Designing a nanobody against a cyanobacterial aspartyl protease

The surface covered by the binder was made up of several strands, adjoining loops and a helical patch on an aspartyl protease from Cyanobacteriota, whose sequence here may represent a single domain. All structures and binding effects below were predicted by models, and none was measured.

Target sequence: MIHGYFGDEGQLFFEVELISADGLNMPVDTLLDTGFTGFMAINKQDLDALNWEFISEQRMRTAQGIKIFDIYLGKVILDNQEYEIPVYAGDQLTEILLGSRWLEFLPLVVNFQAGILTLG

Starting nanobody: QVQLVESGGGLAKPGGSLRLSCVATGTISYIFLGGWYRQAPGKDRELVAEINEDGDTKYADSVKGRFTISRDDAKNAVYLQMSDLKSEDTAVYYCNIVLLGPPTPRPSLGKYWGQGTRVTVSS

The two are predicted to dock like this:
Amino acid sequence: MIHGYFGDEGQLFFEVELISADGLNMPVDTLLDTGFTGFMAINKQDLDALNWEFISEQRMRTAQGIKIFDIYLGKVILDNQEYEIPVYAGDQLTEILLGSRWLEFLPLVVNFQAGILTLG
Amino acid sequence: QVQLVESGGGLAKPGGSLRLSCVATGTISYIFLGGWYRQAPGKDRELVAEINEDGDTKYADSVKGRFTISRDDAKNAVYLQMSDLKSEDTAVYYCNIVLLGPPTPRPSLGKYWGQGTRVTVSS
Repeated sequence: MIHGYFGDEGQLFFEVELISADGLNMPVDTLLDTGFTGFMAINKQDLDALNWEFISEQRMRTAQGIKIFDIYLGKVILDNQEYEIPVYAGDQLTEILLGSRWLEFLPLVVNFQAGILTLG
Repeated sequence: QVQLVESGGGLAKPGGSLRLSCVATGTISYIFLGGWYRQAPGKDRELVAEINEDGDTKYADSVKGRFTISRDDAKNAVYLQMSDLKSEDTAVYYCNIVLLGPPTPRPSLGKYWGQGTRVTVSS
């Protein structure tokens, strides 16, 4: 299990590691966003150091309309476990998103009153 | 282990129809992306059609209106219905599946290719 932290507006943040195709680990903060139904989304600018394999270009409906995302085969370490997952890359993301697909097999515990935030 | 089982290829006449099937065997959570590629002799492999987890499809311009990709998640299968076949459609067709394996011990995304199935369209 990993421990997260709460943002000033009640956001749910978790630190994970991205693994480049060359094996470089890059710790990053992620925003848990249950409105995103995938595993992870990042800004395209973050791809330069990662050299991940391109899978496909896909259209997605978002709150701001239909957006085009490039999909990459990404590697992530979460709770000392390595995952190979589809990562959505877009132009307008200001945060790295952690999506609801993770919650299908990792329990999320959120208790603002007790200051508890865990995933896994 | 996940394996892809392709079927449905063979010989067709111009204007005919064939239906390609690709079934992913093994314990699978879901198919993220399914697709069909083809390779004619002396040419590069090209995308023919793909379908994502939401059911959105893409087609090569050369097959639009003639080919239809579909999926059956209960069977972990992806299909290519080919209609109005032309000699230019002669190629080896490859299924490409990007899927999520079972959650135990942990889910992992895997990319799999079929062995190829030959489609020959000749008068």

Residues are numbered sequentially along each chain, without an antibody numbering scheme. Substitutions were always in the binder, and each trial was built on and compared with the current lead, initially the starting nanobody.

1. With L to G at position 33 and L to N at position 100, the binder was predicted to engage the target far less tightly than the current lead. In CDR1, L33 had only grazed the target, while L100 in CDR3 had rested against target F39. The variant had no reliable pose, and neither substitution could be blamed alone.

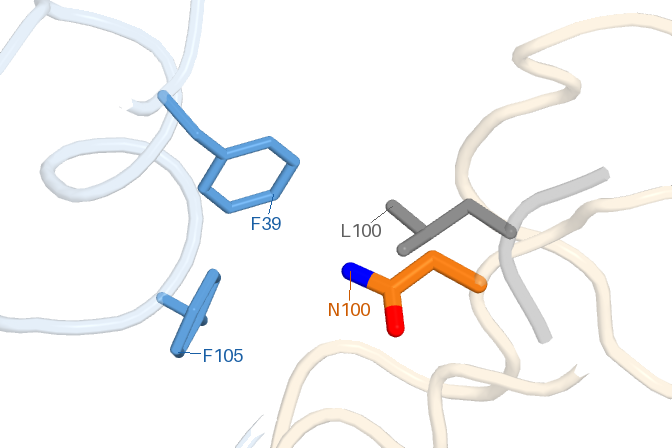
L to N at position 100 near target F39 and F105, with the old side chain gray, the new one orange and target residues blue. The close-ups each come from a single predicted structure, whose polar contacts are dashed; the text goes by what most predictions agree on, which may be fewer bonds.

2. Following L to R at position 109, the target was expected to be bound less well. This CDR3 leucine had lain against target L73, I85 and P86, with a backbone hydrogen bond to target E84. The arginine variant could not be placed confidently; a charge probably suited this nonpolar patch poorly.

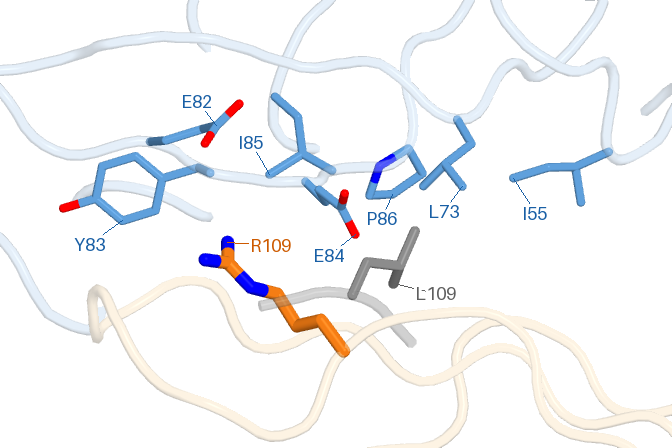
L to R at position 109, laid onto the earlier design's pose, near target L73, E84, I85 and P86.

3. The variant with P to I at position 107, modelled with the target, appeared a stronger binder and became the current lead. In CDR3, proline had touched only target F105. Isoleucine reached target F39 and Y83 as well and formed a backbone hydrogen bond with target E84. Unlike proline, it has a backbone NH to donate, so both packing and backbone pairing may have helped.

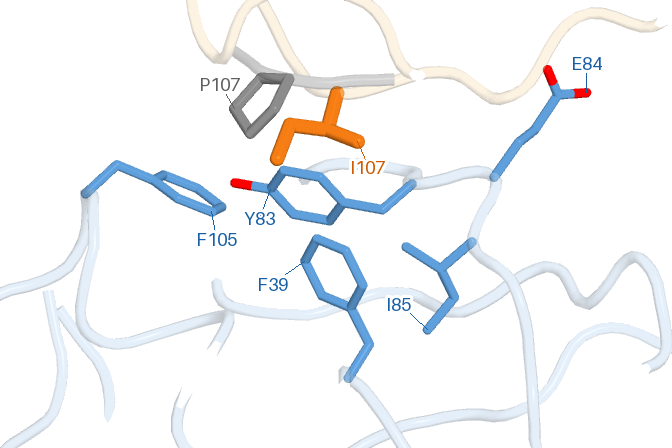
P to I at position 107 with target F39, Y83, E84 and F105.

4. For K to Q at position 111, the computed effect on binding was negative. The CDR3 lysine had formed a salt bridge with target E53, which neutral glutamine hardly reached. Binder P103 and R106 also lost packing. The charge pair seemed to matter.

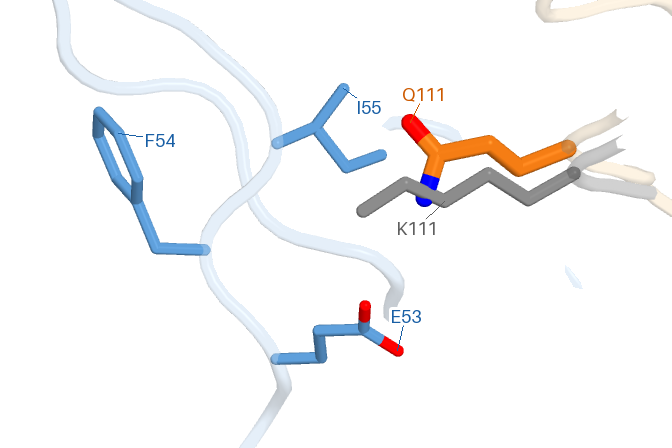
K to Q at position 111 beside target E53 and I55.

5. The binder bearing F to V at position 32 and D to W at position 56 was predicted to hold the target less tightly. In CDR1, F32 had covered target I71 and P86, whereas the smaller valine kept only P86. In CDR2, tryptophan settled against target R59 and I66, where aspartate had made little contact. This and other new contacts did not offset the losses, although the two substitutions' effects could not be separated.

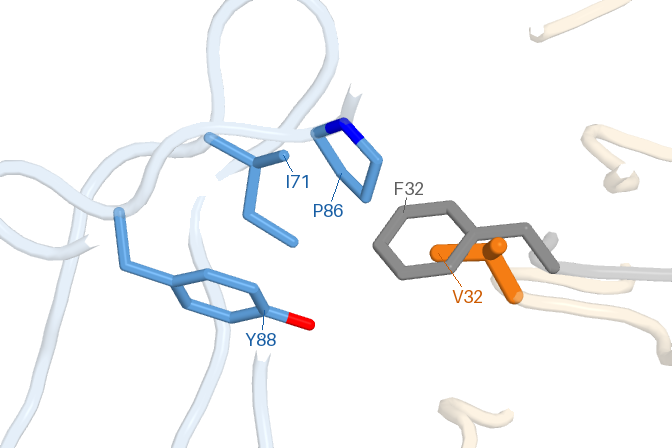
F to V at position 32 with target I71, P86 and Y88.

6. After F to E at position 32, predicted binding was far worse. The ring that had covered target I71 and P86 was gone, and no dependable pose emerged. Burying a carboxylate against these nonpolar residues was probably costly.

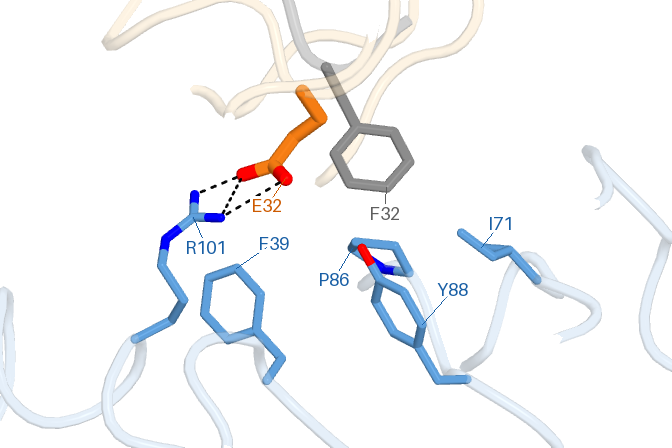
F to E at position 32 near target I71, P86 and Y88.

7. Modelled with F to L at position 32 and K to G at position 111, the variant seemed a much weaker binder. Its placement was uncertain. Leucine replaced the ring on target I71 and P86, and glycine could not form the salt bridge to target E53, so either or both might have been responsible.

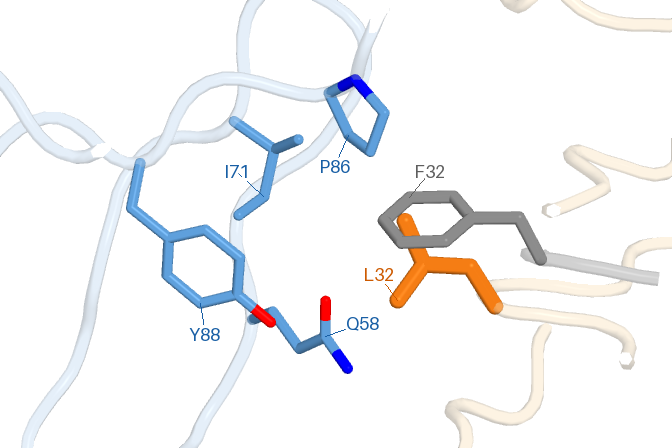
F to L at position 32 near target I71, P86 and Y88.

8. The computed effect of Y to H at position 30 was positive for binding, and this variant became the current lead. The CDR1 tyrosine had hydrogen-bonded to target R101 in the starting design but by now only brushed it, as did histidine. Binder V98 gained packing against target I55, yet the contacts did not clearly explain the improvement.

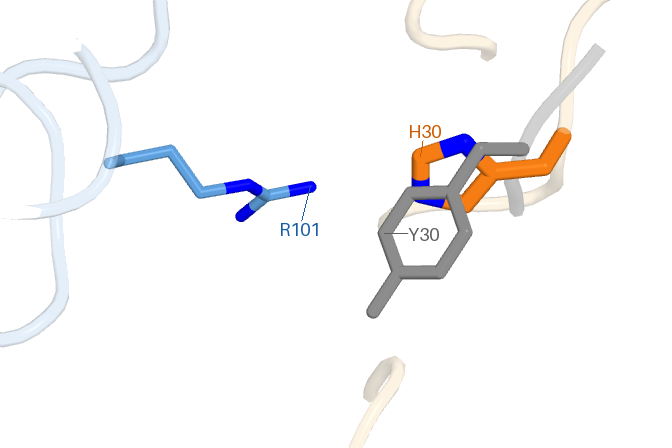
Y to H at position 30 beside target R101.

9. With L to E at position 109, the binder was expected to engage the target far less tightly. Leucine's packing on target L73, E84, I85 and P86 disappeared, and the new carboxylate sat close to the like charge of target E84. Binder L100 and I107 also left target F39. Since both charges had now fared badly here, lost hydrophobic packing was the likely common cause, perhaps worsened by repulsion.

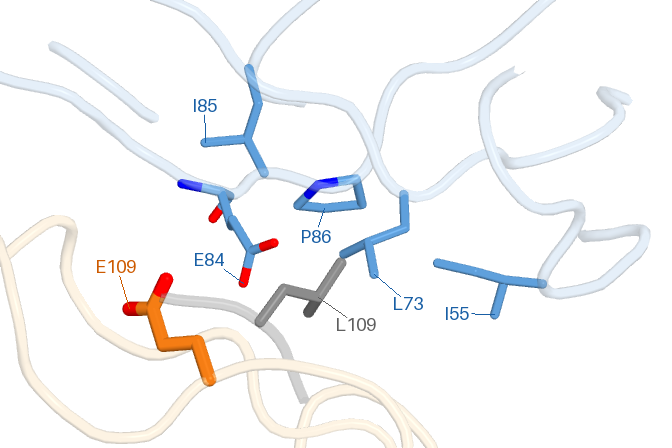
L to E at position 109 with target L73, E84, I85 and P86.

10. Following K to R at position 111, the target was predicted to be bound about as well as before, and the current lead stayed. Arginine kept the salt bridge to target E53 and added a hydrogen bond to the backbone of target F54. Positive charge appeared to be what counted.

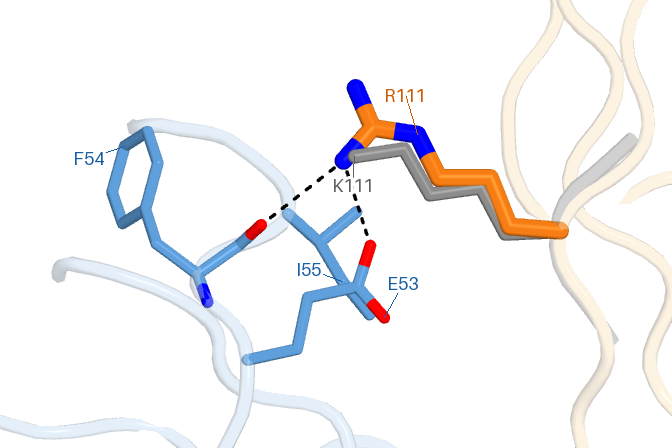
K to R at position 111 with target E53 and F54.

11. The variant combining F to L at position 32 with E to M at position 50 looked far weaker in the modelled complex. No trustworthy pose was found. Besides the ring on target I71 and P86, it lacked the CDR2 carboxylate that had hydrogen-bonded to target S56 and Q58. Leucine was never tried alone at position 32, so its share remained unknown.

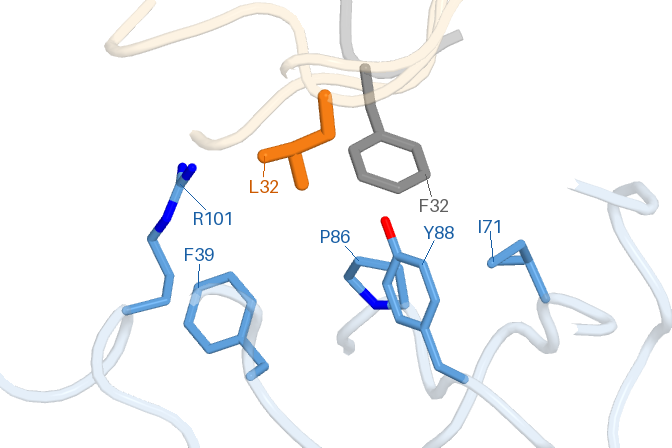
F to L at position 32 near target F39, I71, P86 and Y88.

12. For N to S at position 52, the computed effect on binding was roughly flat, leaving the current lead in place. The CDR2 asparagine had hydrogen-bonded to target Q58, which the shorter serine scarcely touched, and binder V98 lost its packing on target I55. Neither contact seemed essential.

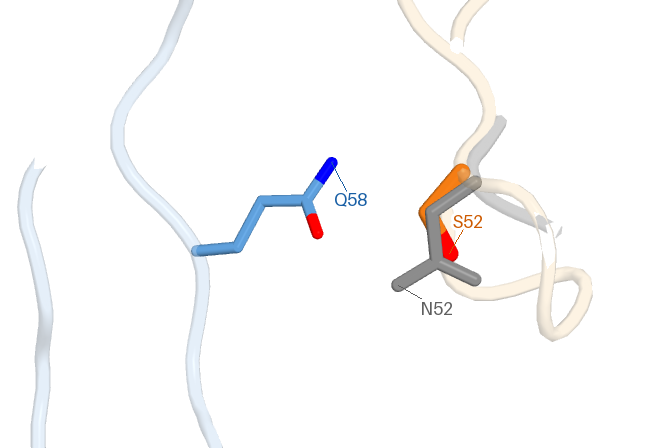
N to S at position 52 beside target Q58.

13. The binder bearing V to A at position 98 and L to R at position 109 was predicted to engage the target much less tightly. In CDR3, alanine barely reached target I55, against which valine had packed, and arginine gave up leucine's nonpolar patch and backbone bond. The pose shifted, and binder I107 lost target F39 and F105. Arginine alone had been unfavorable in trial 2, but alanine's contribution was unclear.

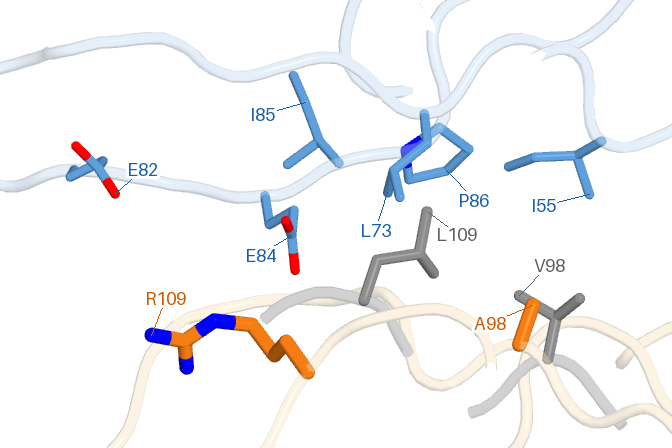
L to R at position 109 and V to A at position 98 with target I55, L73, E84, I85 and P86.

14. Following E to H at position 50, binding was expected to be far worse. Histidine lost glutamate's hydrogen bonds to target S56 and Q58, and binder K58 traded a backbone hydrogen bond to target E57 for a salt bridge with it. The carboxylate apparently accepted hydrogen bonds in a geometry that histidine could not match.

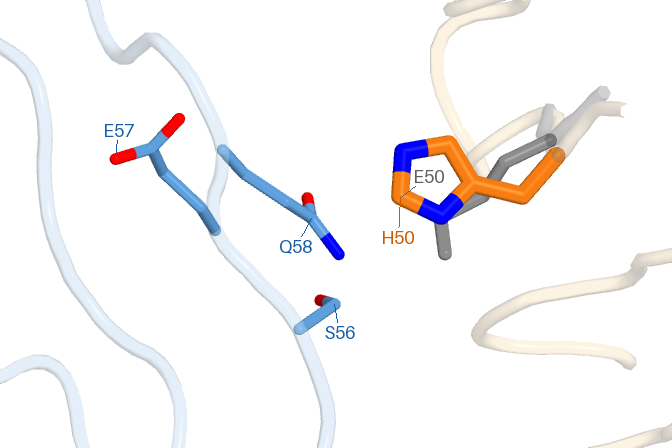
E to H at position 50 with target S56, E57 and Q58.

15. The variant with L to T at position 100 was modelled as a much weaker binder. Threonine touched target P86 in place of F39, and binder R106 lost its hydrogen bond to the backbone of target E82. Together with the asparagine in trial 1, this suggested that reaching target F39 took a larger nonpolar side chain.

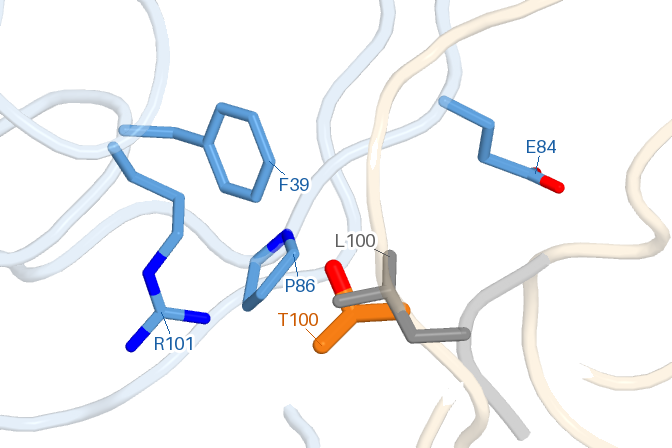
L to T at position 100 with target F39 and P86.

16. For R to S at position 106 with S to T at position 108, the computed outcome was positive for binding, giving a new current lead. In CDR3, serine kept arginine's hydrogen bond to the backbone of target E82, gave up packing on target Y83, and both packed against and hydrogen-bonded to target Q81. Position 108 only skimmed target E84 before and after, while binder L109 rearranged its hydrogen bond to that residue. The new contacts pointed toward serine, but neither substitution was tested alone.

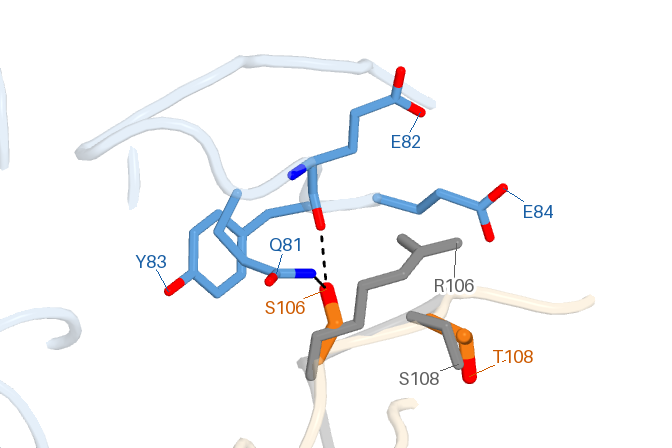
R to S at position 106 and S to T at position 108 with target Q81, E82, Y83 and E84.

17. With P to G at position 105 and S to R at position 106, the binder was predicted to hold the target less tightly. Proline had lightly touched target Q81, and glycine made no lasting contact. Arginine formed a salt bridge with target E82 but lost serine's hydrogen bonds to target Q81 and the E82 backbone. Those losses, or a more flexible CDR3, may have outweighed the new charge pair.

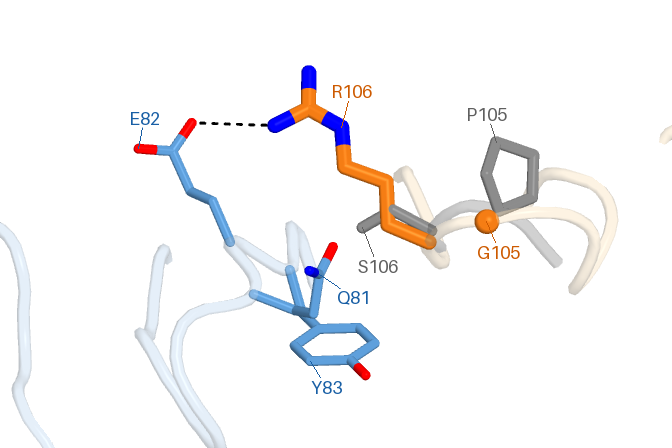
S to R at position 106 and P to G at position 105 with target Q81, E82 and Y83.

The best design came from trial 16 and carried Y to H at position 30, R to S at position 106, P to I at position 107 and S to T at position 108. It was predicted to bind far better than the starting nanobody, with a confidently modelled interface in which binder H30 hydrogen-bonded to target R101.

Final nanobody: QVQLVESGGGLAKPGGSLRLSCVATGTISHIFLGGWYRQAPGKDRELVAEINEDGDTKYADSVKGRFTISRDDAKNAVYLQMSDLKSEDTAVYYCNIVLLGPPTPSITLGKYWGQGTRVTVSS

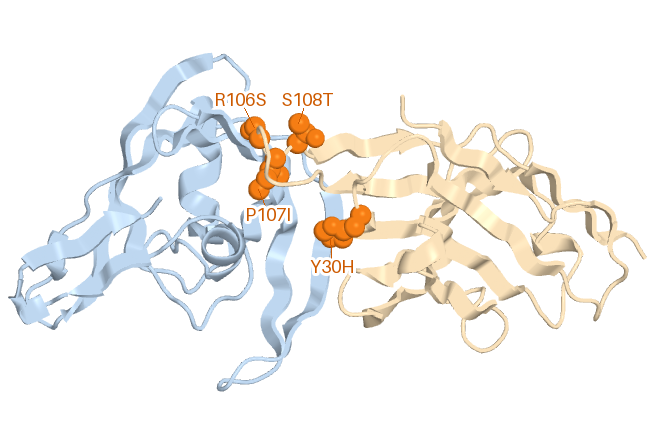
The whole final complex, with the target pale blue, the binder pale orange and side chains that differ from the start as orange spheres.

Overall, the predictions favored a hydrophobic core: binder F32 on target I71 and P86, L100 on target F39, I107 on target F39, Y83 and F105, and L109 on target L73, I85 and P86, with the CDR3 backbone bonded to target E84. Around it they favored glutamate at position 50 for target S56 and Q58, lysine or arginine at 111 for target E53, histidine at 30, and serine at 106 together with threonine at 108. Position 52 tolerated serine. They disfavored charges at 32 or 109, a small polar residue at 100, and losing either the carboxylate at 50 or the positive charge at 111.